# Mutating a nanobody against MutT4

The target is mutator protein MutT4 from Atribacterota: MNITNVQACGGIVRKFEGQNQYILLIRKKNSPLWTLPKGHQENHESDQETAIREVQEETGYQCNIEKTAGEIKFQYQKNGQSFFERVKYFVMIPENNINAFDTEEIEEVRWVEIKEAKNFLFYQNEKDLIQIIIEKKF

The starting nanobody, numbered sequentially like the target: EVQLVESGGGLVQTGDSLRLSCAASGSSRTFSNMAWFRQAPGKQRELVARVDSDGSTIYADFAKVRFTISRDTAKQTVYLQMSSLRPEDTAVYYCAVASSSPSYWGQGTQVTVSS

Predicted complex (target, then binder):
Amino acid sequence: MNITNVQACGGIVRKFEGQNQYILLIRKKNSPLWTLPKGHQENHESDQETAIREVQEETGYQCNIEKTAGEIKFQYQKNGQSFFERVKYFVMIPENNINAFDTEEIEEVRWVEIKEAKNFLFYQNEKDLIQIIIEKKF
Amino acid sequence: EVQLVESGGGLVQTGDSLRLSCAASGSSRTFSNMAWFRQAPGKQRELVARVDSDGSTIYADFAKVRFTISRDTAKQTVYLQMSSLRPEDTAVYYCAVASSSPSYWGQGTQVTVSS
């Protein structure tokens, strides 16, 4: 059985206010679920270019990459076809305030204290990734 | 294929209690998260409560005092005990489960609370 491989990239966009660390989460239109911003790689993009573009599109923030955060892998089926998706995440620092995100796809963008992110994120693999950042003071 | 079957909904009066249940079948794996969401007419689907694999729970503000989520991992079943029901609790209640993407959803059970 053939599995279609999909490459995606995303960002853990963070800021500090004193001792508190915040990360940026999104919620797509018509979804109750909070997730990290990410999207599929396009036309000869590097992984870093994909992450920067998708974060800007989904959150409105132009970001610089600070470091590689990790990778999430999962399988799914769509219309009877199997997919294997890899999502490479980068820790990112925002350059500009959120003013223009894709309101056709995104319902809300929210800064969340990193220790509270597990209360927003639904998928365990995203929660595990954030926990690693917390534990290693990444 | 994972299938979720909700039960326990219905028509009740203000102040009544209901217990919703949702059994997951078609998979031998244990899900990390099990949750209840609801959607009232003209509103977006919203979290009611979630229980994670470590037993910790998250409740929406409207649910904190009046509702209790629990799970039976051996039966792959999640429950929502709803007490002191109010007309604003009228909605279709959906169960959802996941470990990683994707999430799996039931078809929903109607809860209607009359005055």

All structures and binding effects here are computed by a model, not measured.

## Step 1: N33L and A98L

Binder N33, in CDR1, hydrogen-bonds to target K127 and the backbone of F122, and rests against F122. Binder A98, in CDR3, lies against target F122 and Y123. Do N33L and A98L strengthen binding?

No, predicted binding gets far weaker, and no reliable pose emerges. Leucine cannot form asparagine's side-chain hydrogen bonds and may crowd position 98.

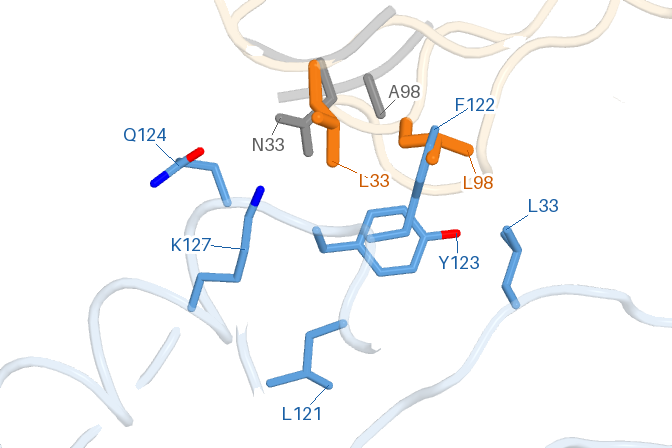
N33L and A98L overlaid on the earlier pose near target F122 and Y123, with old side chains gray, new ones orange and target residues blue. In every panel, a dashed line is a polar contact in that particular model; the text follows the consensus of the predictions, so the two can differ.

## Step 2: R50W and A98W

Binder R50, in CDR2, hydrogen-bonds to the backbone of target K118 and L121 and touches F122. Can you tell whether R50W with A98W improves affinity?

Predicted affinity drops sharply, leaving the placement uncertain. Losing arginine's bonds or overfilling alanine's space could each be responsible.

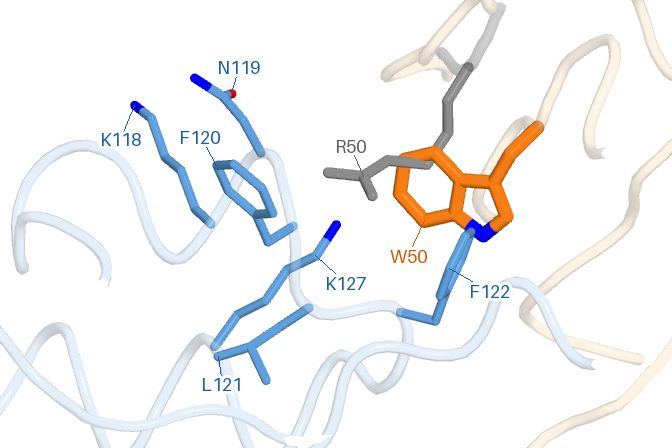
R50W near target K118, L121 and F122.

## Step 3: S53G

Binder S53, in CDR2, only grazes target Q124. Is binding gained or reduced with S53G?

Gained, the model predicts, and this becomes the running best. Glycine makes no lasting contact. Binder N33 switches its bond from target K127 to Q124, binder A96 meets target F122, and binder Q44 loses target R27. These shifts do not clearly explain the gain.

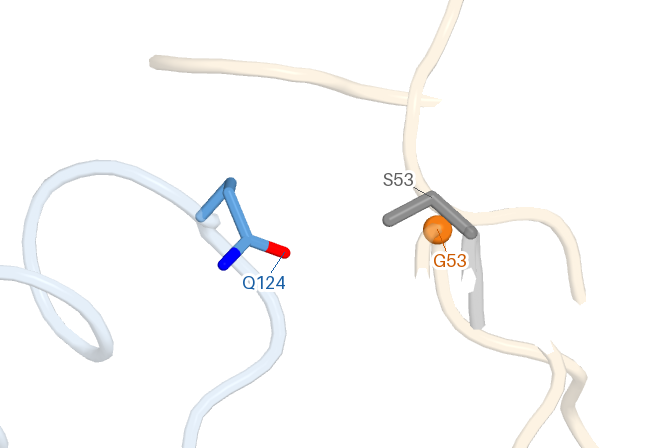
S53G beside target Q124.

## Step 4: T57I and S101E

Binder T57, in CDR2, has no persistent target contact, while S101, in CDR3, sits against target F74 and Y123. Do T57I and S101E favour binding or disfavour it?

They favour it in the prediction, and both carry forward. Binder E101 keeps the aromatic contacts and adds a salt bridge to target K38. That charge pairing is the likelier cause, since I57 stays uninvolved, but neither mutation is tried alone.

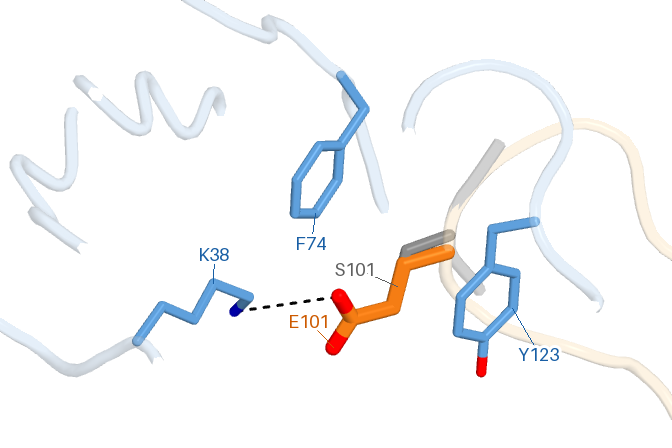
S101E with target K38, F74 and Y123.

## Step 5: A98R and S103D

Binder A98 and S103, both in CDR3, touch target F122 and Y123. Say whether A98R with S103D raises binding.

It doesn't; predicted binding falls steeply, with no dependable pose. A long, charged arginine may fit poorly beside these rings, though aspartate could contribute.

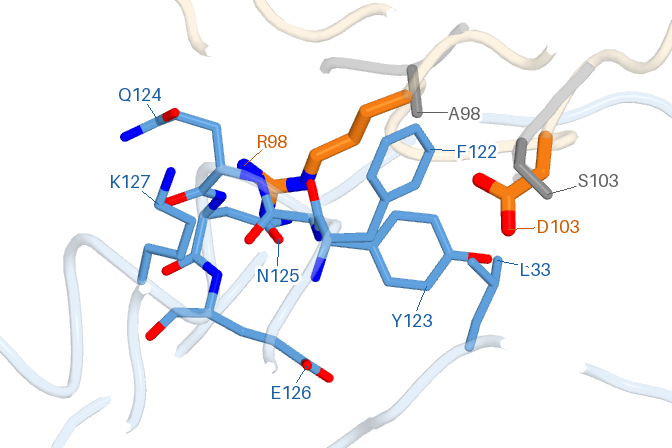
A98R and S103D overlaid on the earlier pose near target F122 and Y123.

## Step 6: N33T and S100T

Binder N33 now bonds to target Q124 and the F122 backbone. Binder S100, in CDR3, brushes target F74, Y123 and N125. Do N33T and S100T strengthen binding?

Yes, predicted binding strengthens, and both join the running best. Binder T33 keeps its F122 contacts and bonds to target K127, while T100 settles against target F74 and N125. Binder S32 and F37 also gain contacts with target Q124 and F122, respectively. Threonine plausibly adds packing while remaining small and polar, though the credit cannot be divided.

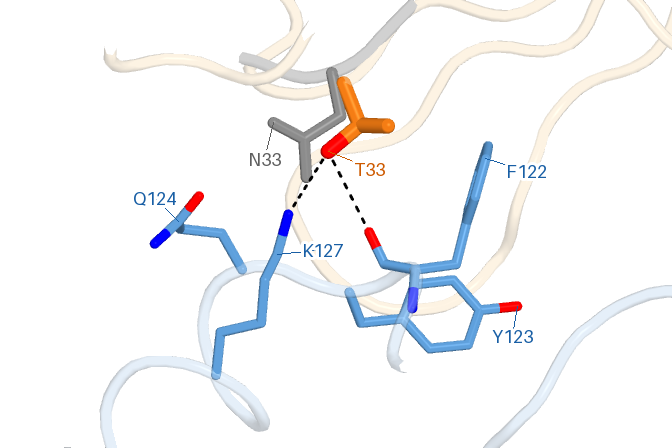
N33T among target F122, Q124 and K127.

## Step 7: A98V and S103D

Binder A98 and S103 still lie against target F122 and Y123. Could you tell me whether A98V with S103D improves affinity?

Predicted affinity drops heavily, and the model cannot place the binder reliably. Even valine may be too large at 98, but S103D again clouds the comparison.

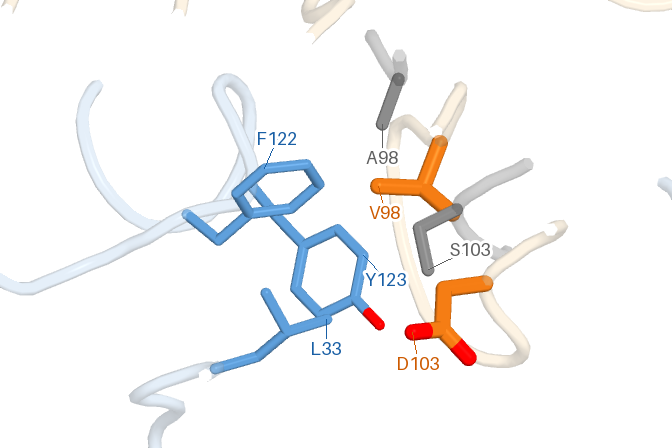
A98V and S103D near target L33, F122 and Y123.

## Step 8: T100Q and E101W

Binder T100 touches target F74 and N125. Binder E101 pairs with target K38 and touches F74 and Y123, but sits near the like-charged E126. Is binding gained or reduced with T100Q and E101W?

Reduced, by prediction. Binder Q100 keeps both contacts, W101 adds target Y76, and binder S103 gains a hydrogen bond to target Y123. The salt bridge disappears, however, and extra aromatic packing probably cannot replace it.

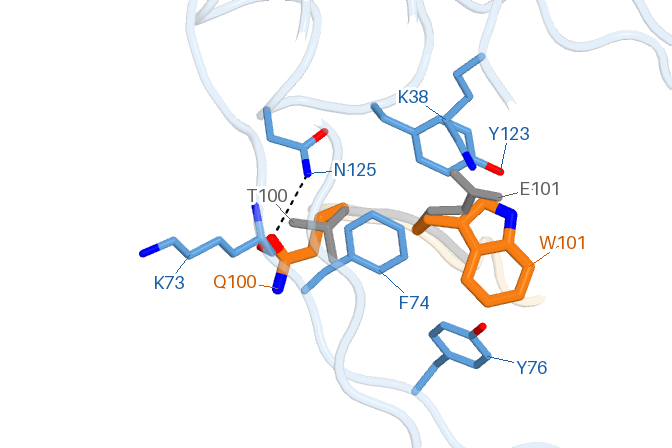
T100Q and E101W near target K38, F74, Y76 and N125.

## Step 9: G53T and S103D

Binder G53 scarcely reaches target Q124, and binder S103 touches target F122 and Y123. Do G53T and S103D favour binding or disfavour it?

Neither, the prediction suggests, so the running best stands. Binder T53 remains marginal, while D103 trades target F122 for L33 and hydrogen-bonds to Y123. Aspartate seems tolerable here, which points to position 98 in steps 5 and 7.

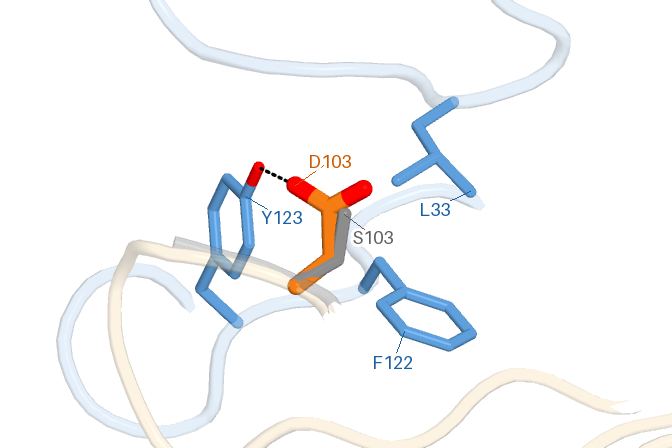
S103D with target L33, F122 and Y123.

## Step 10: S32K and R50S

Binder S32, in CDR1, rests on target Q124. Binder R50 bonds to the target's K118 and L121 backbone, despite the positive K127 nearby. Say whether S32K with R50S raises binding.

It doesn't; predicted binding is far lower, without a trustworthy pose. Serine is probably too short to replace arginine's bonds, and lysine may also interfere.

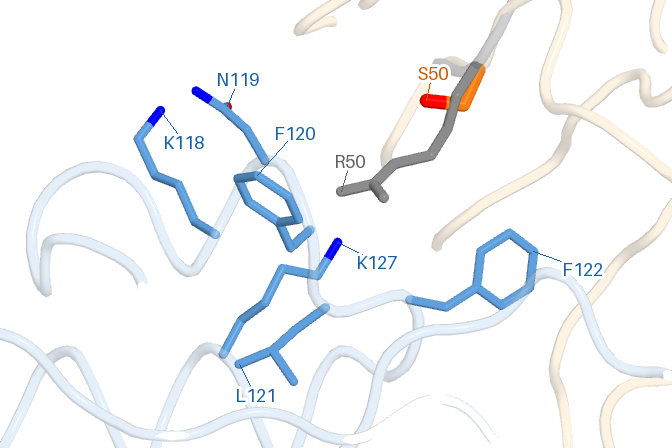
R50S overlaid on the earlier pose near target K118, L121 and K127.

## Step 11: S56I and P102S

Binder S56, in CDR2, has no stable contact, while P102, in CDR3, leans on target Y76. Do S56I and P102S strengthen binding?

No, predicted binding gets much weaker and the pose becomes uncertain. Proline may both pack against the ring and stiffen the loop, although S56I could matter too.

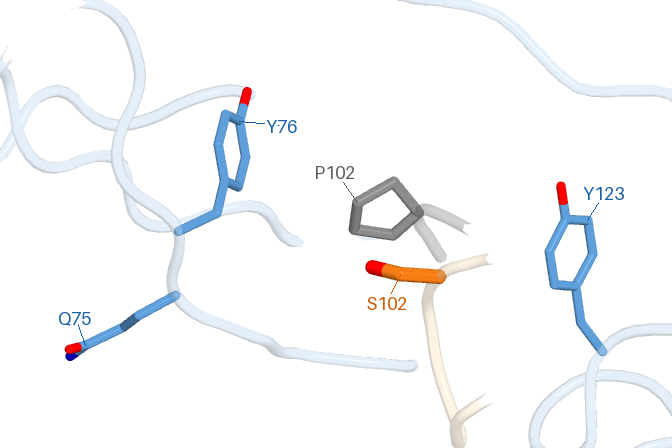
P102S near target Y76.

## Step 12: D52E and S103F

Binder D52, in CDR2, forms a salt bridge with target K127, and binder S103 touches target F122 and Y123. Can you say whether D52E with S103F improves affinity?

Predicted affinity plunges, and no convincing pose remains. The longer glutamate may misalign the bridge, or phenylalanine may crowd the target's rings.

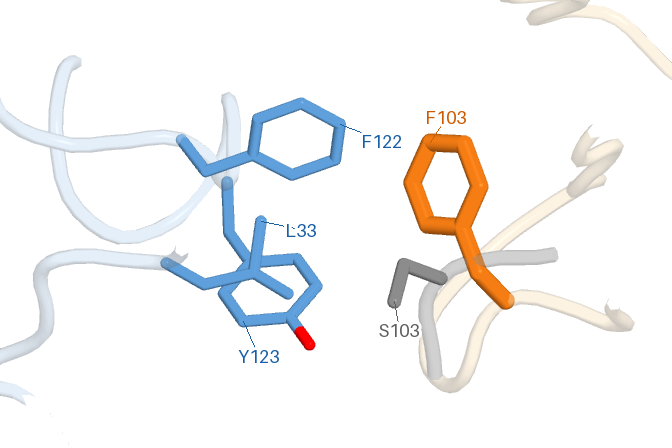
S103F near target L33, F122 and Y123.

## Step 13: T100N

Binder T100 lies against target F74 and N125. Is binding gained or reduced with T100N?

Neither; predicted binding is about the same, and threonine stays. Binder N100 gives up target F74 but touches N125 and hydrogen-bonds to its backbone. Binder E101 escapes target E126, while binder S103 loses target F122. The trades apparently balance.

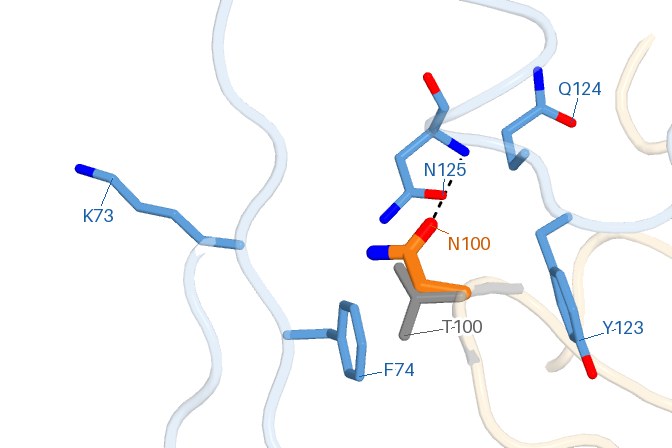
T100N near target F74 and N125.

## Step 14: S99K and T100R

Binder S99, in CDR3, makes a backbone-to-backbone hydrogen bond with target Q124, and binder T100 touches target F74 and N125. Do S99K and T100R favour binding or disfavour it?

They strongly disfavour it in the model. Binder K99 keeps the backbone bond, but R100 loses target N125. Two long, positive side chains may suit this lysine-bearing surface poorly.

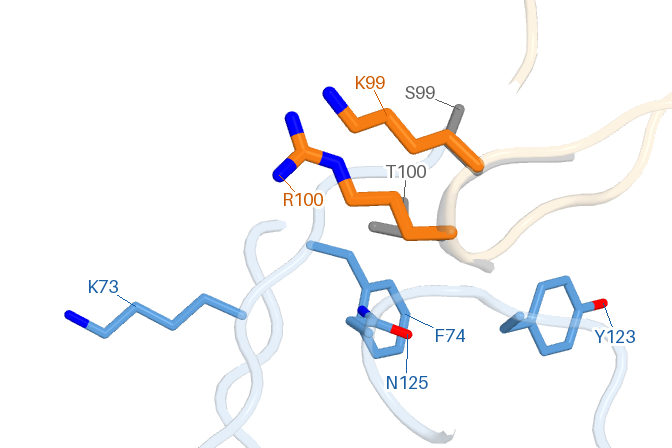
S99K and T100R near target K73, F74 and N125.

## Step 15: S32Y and T100L

Binder S32 touches target Q124, and binder T100 touches target F74 and N125. Say whether S32Y with T100L raises binding.

It doesn't; predicted binding falls greatly, with no secure placement. Tyrosine may be too bulky at 32, or leucine too nonpolar beside target N125.

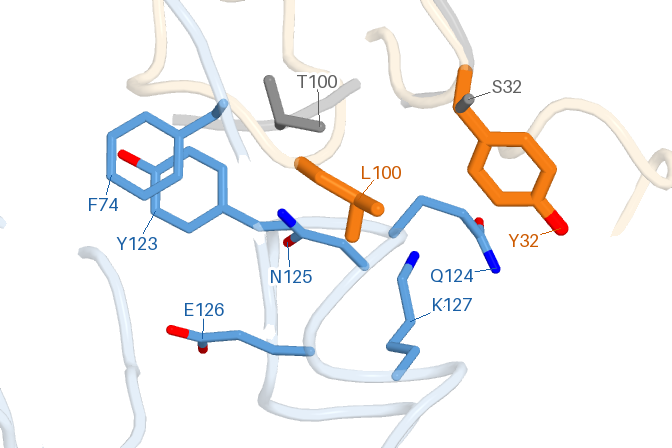
S32Y and T100L overlaid on the earlier pose near target F74, Q124 and N125.

## What the target wants

The overall best comes from step 6 and carries N33T, S53G, T57I, S100T and S101E. It has a confidently modelled interface and far better predicted binding than the start: EVQLVESGGGLVQTGDSLRLSCAASGSSRTFSTMAWFRQAPGKQRELVARVDGDGSIIYADFAKVRFTISRDTAKQTVYLQMSSLRPEDTAVYYCAVASTEPSYWGQGTQVTVSS

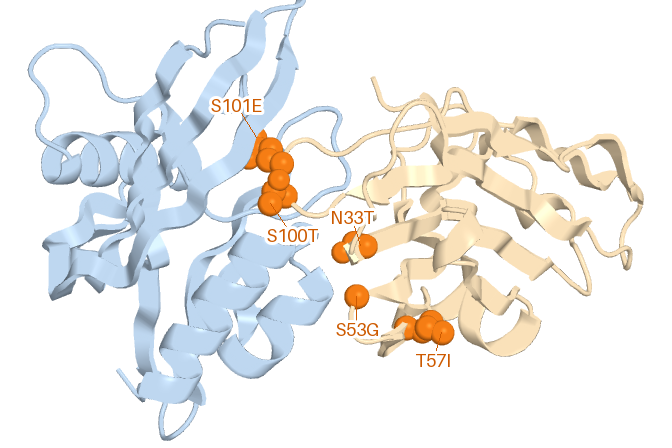
The final complex, with the target pale blue, the binder pale orange and side chains that differ from the start as orange spheres.

The predictions favour compact side chains around target F122 and Y123: binder T33, A35, A98 and S103, with aspartate apparently tolerated at 103. Framework F37 and W105 cover target P32 and L33, and binder P102 meets target Y76.

Around this core, they favour well-placed polar groups. Binder R50 reaches the target backbone, D52 pairs with target K127, E101 pairs with target K38, and the S99 backbone bonds to target Q124. Binder position 100 suits threonine or asparagine, and glycine is favoured over serine at 53.

The predictions argue against enlarging binder A98 or S32, replacing R50, D52, E101 or P102, and adding positive charge at 99 and 100. These warnings come from paired mutations, so the blame on any single position remains an inference.